# Mutating an antibody Fv against DNA polymerase-3 subunit alpha

The target was DNA polymerase-3 subunit alpha from Arachidicoccus rhizosphaerae, possibly a single domain of it.

Target sequence: MTCLGYLVCIKHTATKKDQRRLHFGNFLDPEGAWLDTVHFPDSAANFPFRGRGFYAFTGIVMEDFGVLTVSVTFMEKVGIKTG

Starting heavy chain (HC) and light chain (LC), each numbered sequentially: VH: QVQLVQSGAEVKKPGSSVKVSCKASGGSFDFSFTGWVRQAPGQGLEWVGSVFPLFNVANYARKFQGRVTITADKSSNIAYMELTSLRFEDTAVYYCARTLIDDDDSESFNDLSDLAVWGQGTTVTVSS VL: QSALTQPPSASGSPGQSVTISCTGTYNDVGYDFFASWYQQHAGKVPKLMIFEVSKRLSGVPDRFSGSKSGNTASLTVSGLQAEDEADYYCSSYGFSDRTVVFGGGTKLTVL

This is the structural model for those sequences.
């Protein structure tokens, strides 16, 4: 699953596990849908957040208690032309 | 550099509607949320909702669901907030505000609530 | 439902330090509580001072500092000055529902 979204919020777990944290993202896609992501420590290290903006990301759809989340396996910040 | 200029004061009757405008100049209008916050006389700040102009997608506080519509016109750089079925308790100053903080080393941020630039406010008075 | 609780008032004498608390009851899938702080002088528009718990917006004096412990964020004003007399609001973001909430505000009086 490959998505384009605007990063609205980054959050992380309250405690570290082996000095590494899970990160979570809220993204807004161009069709107006919210996309929620989870970034396991290796993914977050390999494909870091680089602030507010648009990202292209790929991942595996996960379901946790009826809530759909993308487990990100690739992500890059992208530029888009402004009008 | 970024400025937000709002439409003028409004006096409205109960049951009517009001539409407040917020014109942005400078900066990127399309790629930044525009939020709406109100303040009744002698009261605190209350978030009404926000819009992302590029996609014209809005979020609203639960209290205002069904009565508020927030939109953006990218061609004119104007955001709008329309509140319908006005009541006396809707008397307030209505502010627009924008999130323009860009910090690429942030491990956490909140793009809707970090309102860095504020309009001058629009007083809406609901009176019979 | 999210809520942010602030004391309704705080006071201090010039040169002292004052701390304003903001306690969240919002639990959002175990994420850290993060707050922003706004200053509002009487008759003026609100001004963002602190975001992401402790980051000062450009131009905010370093005598304003933010911190947190658990679900309580704190704004500390050290070296209190007369112009610090204002209302102070905390704000937070609901990750699960994508909403914004403000605390009820704290009136800071400089004695």

All structures and changes in binding described here were computed, and none was measured.

1. LC R98->M, in CDR-L3, decreased predicted affinity relative to the starting design, the initial reference. The arginine had rested against target W34 and formed a salt bridge with target D36. Methionine kept the W34 contact and reached target N26, but these gains apparently could not replace the charge pair.

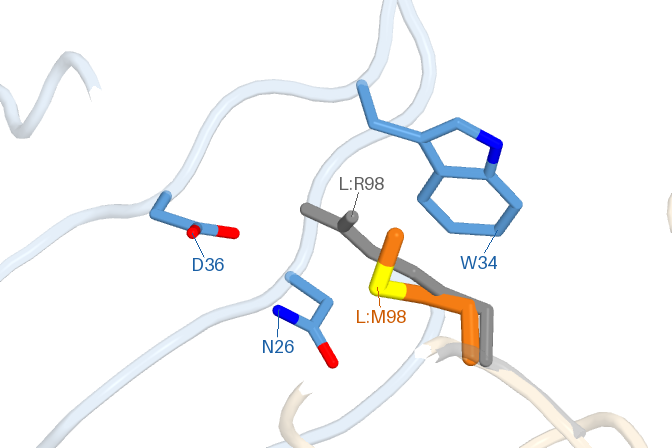
LC R98->M beside target N26, W34 and D36, with the old side chain gray, the new one orange and target residues blue. In every panel, a dashed line is a polar contact in that particular model; the text counts only contacts that most of the models share.

2. HC N59->I, in CDR-H2, left predicted binding essentially unchanged and was not kept. Asparagine had only grazed target W34, whereas isoleucine packed against it. Elsewhere, LC D32 lost a backbone hydrogen bond to target K11, which may have offset the gain.

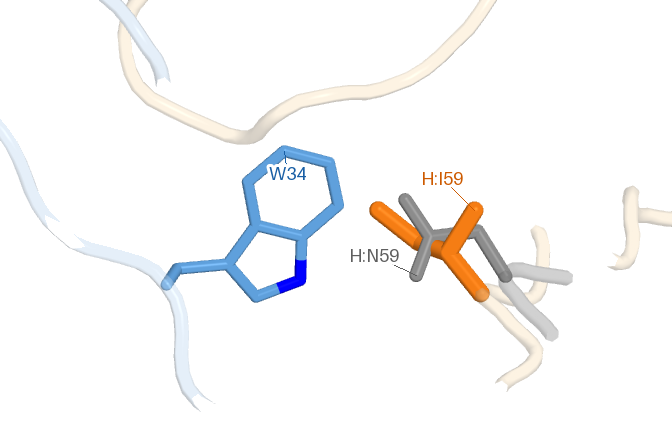
HC N59->I beside target W34.

3. With HC L112->E, in CDR-H3, the modelled interface deteriorated. Both side chains made only marginal contact with target V8 and W34, so the contacts offered no clear explanation. A charge may have been poorly suited to these nonpolar neighbours.

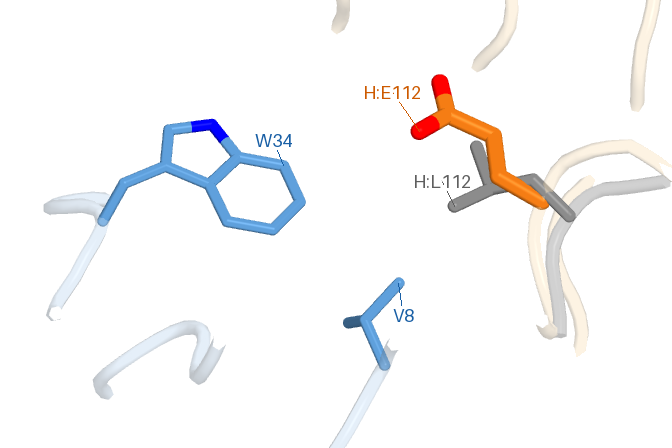
HC L112->E near target V8 and W34.

4. HC S108->D, in CDR-H3, made little difference to predicted affinity, and the reference stood. Serine had brushed target I10 and H12, while aspartate found no lasting partner. LC G30 gained a main-chain hydrogen bond with target A14, without net benefit.

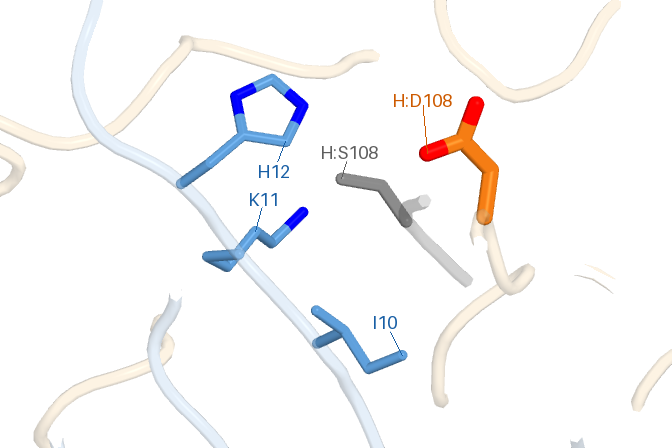
HC S108->D near target I10, K11 and H12.

5. Predicted binding was weaker with LC Y93->I, in CDR-L3. Tyrosine had packed against target C9 and hydrogen-bonded to target N26. Isoleucine retained the packing but had no hydroxyl to offer, suggesting that the polar contact mattered.

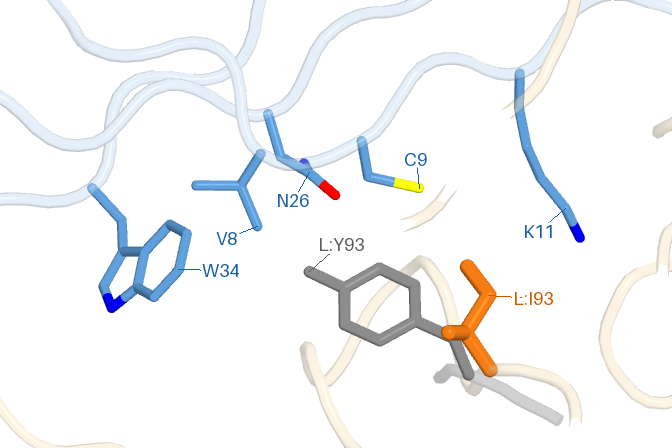
LC Y93->I among target V8, C9, K11, N26 and W34.

6. After HC D111->N, in CDR-H3, the modelled interaction was about as strong as before, and aspartate was retained. The neutral amide gave up a salt bridge with target R52 and a hydrogen bond to target Y6, but kept the main-chain bond with target V8 and packed against that residue. New contacts from HC F31 to target Y6 and HC N110 to target C9 may have compensated.

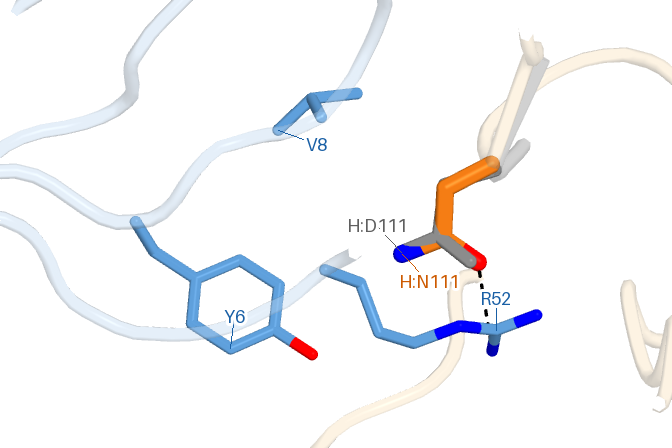
HC D111->N with target Y6, V8 and R52.

7. HC F55->V, in CDR-H2, increased predicted affinity, and this mutant became the reference. Phenylalanine had spread across target L28, D29, P30 and F54; the smaller valine sat against target P30 and G32. CDR-H3 also shifted, with HC F109 leaving target L7, G51 and R52 for K11 and H12, while LC G30 gained a main-chain bond with target A14. Removing bulk may have let the whole Fv settle differently.

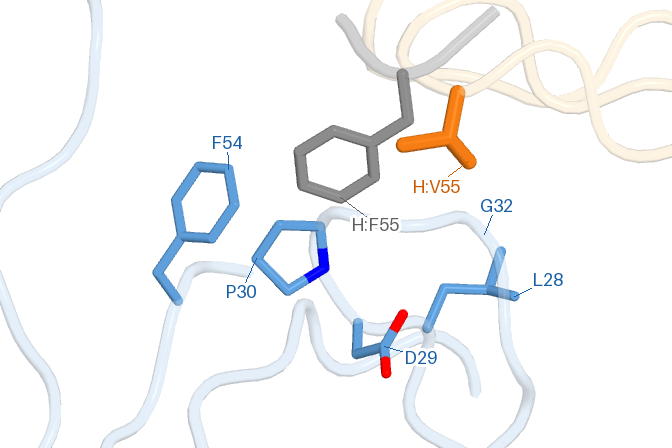
HC F55->V with target L28, D29, P30, G32 and F54.

8. HC D105->M, in CDR-H3, was predicted to destabilize the complex. Aspartate had lightly touched target R50 and K77, whereas methionine made no persistent contact. HC F109 also left target K11 and H12, and HC N110 lost a backbone hydrogen bond to target R52. Attraction between the acid and its basic neighbours may have helped position the loop.

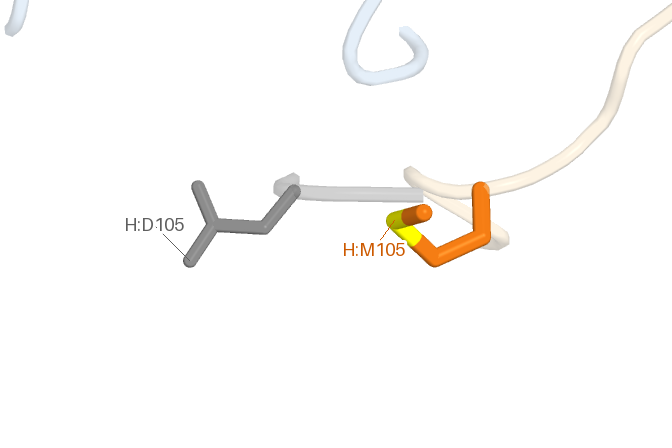
HC D105->M, with the old binder overlaid on the new pose and no target residue near enough to draw.

9. The modelled interaction got weaker with HC D111->Y. In the current reference, this CDR-H3 aspartate only skimmed target C9 and R52. Tyrosine packed against target V8 and R52 and hydrogen-bonded to the backbone of both. However, HC F109 lost target K11 and H12, and HC N110 lost its backbone bond to R52, so accommodating the ring seemed to cost more than it returned.

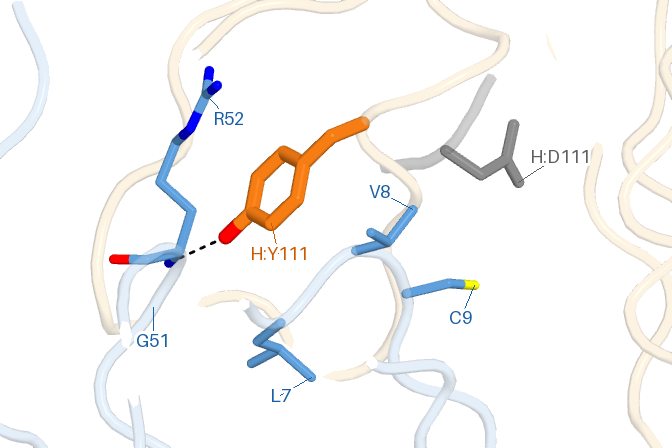
HC D111->Y with target L7, V8, C9, G51 and R52.

10. Predicted affinity decreased with HC L112->F, in CDR-H3. Leucine had hardly reached target V8, while phenylalanine packed against target C9. Meanwhile, HC F109 moved off target K11 and H12, and HC N59 lost a hydrogen bond it had formed with target W34. Together with mutant 3, this suggested that the site suited a moderately sized nonpolar side chain.

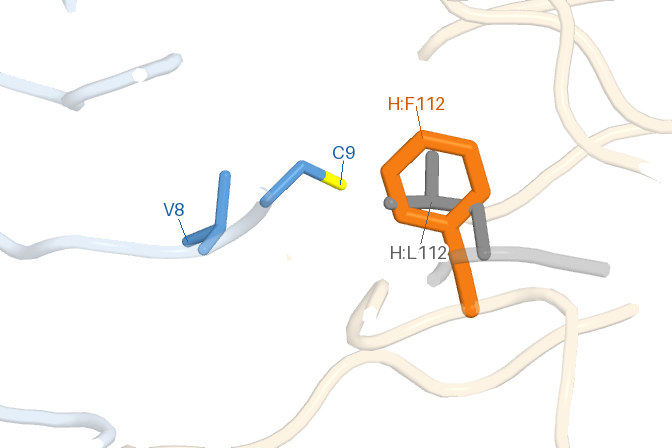
HC L112->F near target V8 and C9.

11. With HC V57->T, in CDR-H2, the modelled interface improved, giving a new reference that also carried HC V55. Valine at 57 had rested against target G32. Threonine, similar in shape, hydrogen-bonded to the G32 backbone and packed against target L28 and W34, while HC V55 also reached L28. The hydroxyl probably anchored the loop without adding bulk.

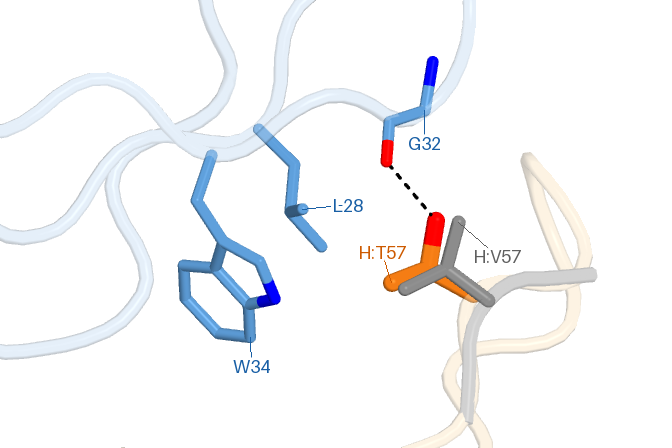
HC V57->T with target L28, G32 and W34.

12. HC D111->F, in CDR-H3, made predicted binding weaker. Aspartate had only loose contact with target C9, K11 and R52. Phenylalanine packed against target V8 and R52 and formed a main-chain bond with V8, but HC F109 left target K11 and H12, and HC V55 left target L28. Since asparagine had been tolerated and tyrosine had not, bulk seemed a likelier problem than lost charge.

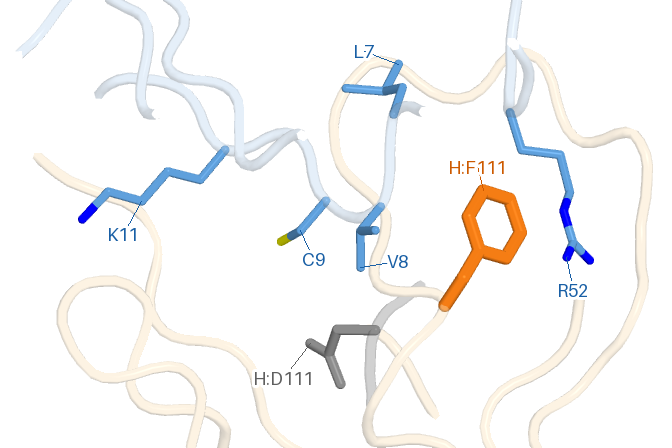
HC D111->F with target L7, V8, C9, K11 and R52.

13. Predicted affinity held roughly steady with LC F95->L, in CDR-L3, and the mutation was not adopted. Leucine kept the ring's contacts with target K11, F24 and N26 and added a backbone hydrogen bond to N26, but lost target C9, I10 and G25. At target K11, a new salt bridge from HC D111 accompanied the loss of a backbone bond from LC D32. Gains and losses appeared to balance.

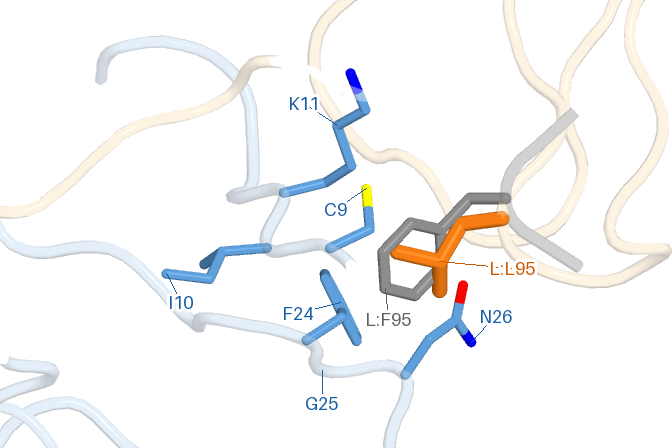
LC F95->L with target C9, I10, K11, F24, G25 and N26.

14. LC Y93->V, in CDR-L3, sharply decreased predicted affinity. The short valine lost both the packing against target C9 and the hydrogen bond to target N26, and merely grazed target K11. HC F109 also slipped off target K11 and H12. Isoleucine had at least preserved the C9 contact, so both reach and the hydroxyl probably counted.

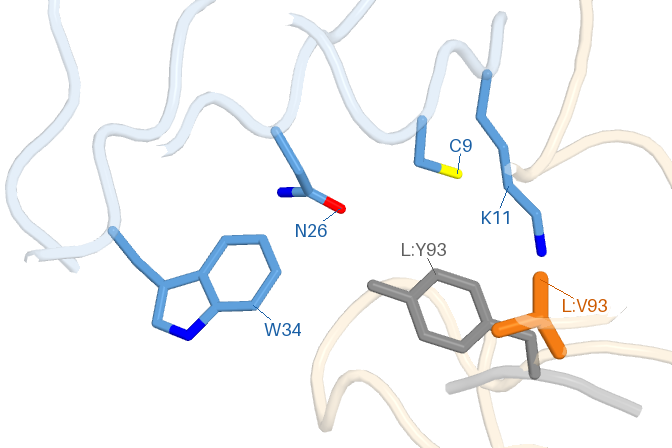
LC Y93->V near target C9, K11, N26 and W34.

15. The modelled interface deteriorated with HC T57->L, in CDR-H2. Leucine packed against target L28, G32 and W34 but could not reproduce threonine's hydrogen bond to the G32 backbone, and HC V55 lost target L28. With valine also less favorable, the hydroxyl looked like the distinguishing feature.

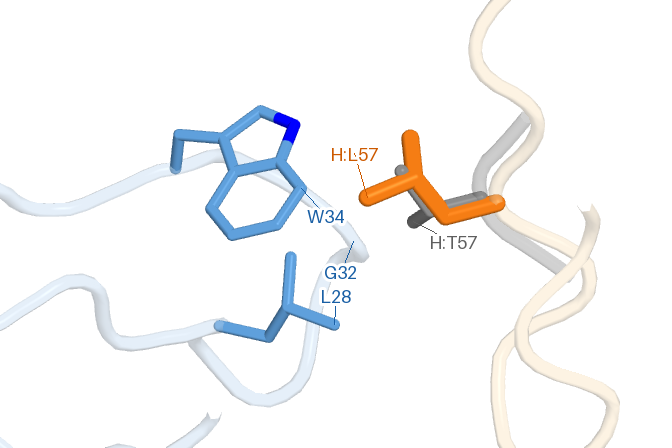
HC T57->L with target L28, G32 and W34.

16. HC D105->F, in CDR-H3, was predicted to destabilize the complex. Aspartate had lain against target R50, and phenylalanine extended the contact to target I10, F49 and G51. Yet HC F109 left target K11 and H12, and LC F95 lost target I10. As with methionine, replacing the acid with a larger hydrophobic group seemed to unsettle the loop.

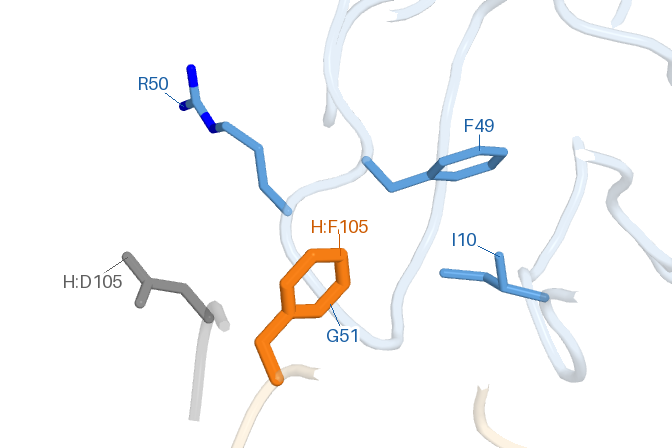
HC D105->F with target I10, F49, R50 and G51, the old binder overlaid on the new pose.

The best design was mutant 11, which combined HC F55->V and HC V57->T. Its predicted binding was stronger than that of the starting design, and its interface was modelled with confidence.

Final sequences: VH: QVQLVQSGAEVKKPGSSVKVSCKASGGSFDFSFTGWVRQAPGQGLEWVGSVFPLVNTANYARKFQGRVTITADKSSNIAYMELTSLRFEDTAVYYCARTLIDDDDSESFNDLSDLAVWGQGTTVTVSS VL: QSALTQPPSASGSPGQSVTISCTGTYNDVGYDFFASWYQQHAGKVPKLMIFEVSKRLSGVPDRFSGSKSGNTASLTVSGLQAEDEADYYCSSYGFSDRTVVFGGGTKLTVL

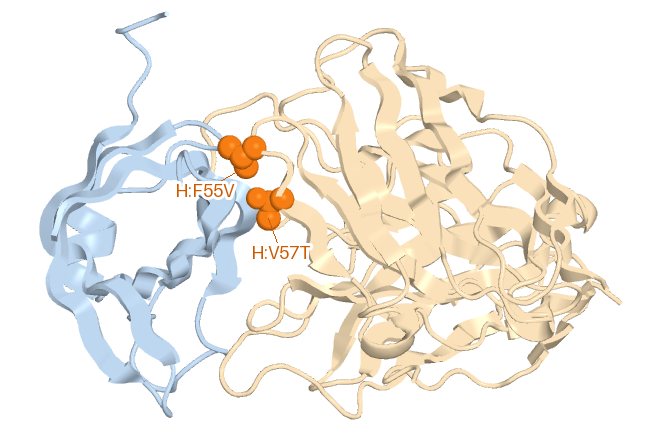
The final complex, with the target pale blue, the binder pale orange and side chains differing from the start as orange spheres.

For this target, the predictions favored a compact CDR-H2 against target L28, G32 and W34, with valine at HC 55 and threonine's hydroxyl at HC 57. In CDR-L3, they favored tyrosine at LC 93, spanning target C9 and N26, and arginine at LC 98, paired with target D36. LC 95 accepted either phenylalanine or leucine against target K11 and F24. HC F31, F33, F52 and L54 covered the surface formed by target Y6, V8, L28, W34 and F54, while LC Y31 and D32 engaged the region around target K11 and H12, though none of these binder positions was varied.

In CDR-H3, the predictions favored aspartate at HC 105 near target R50, a small polar residue at HC 111 and leucine at HC 112. They argued against charge at HC 112, shorter nonpolar residues at LC 93, and added bulk at HC 105, 111 or 112. That bulk often made new local contacts, but it consistently coincided with HC F109 leaving target K11 and H12 and with weaker predicted binding.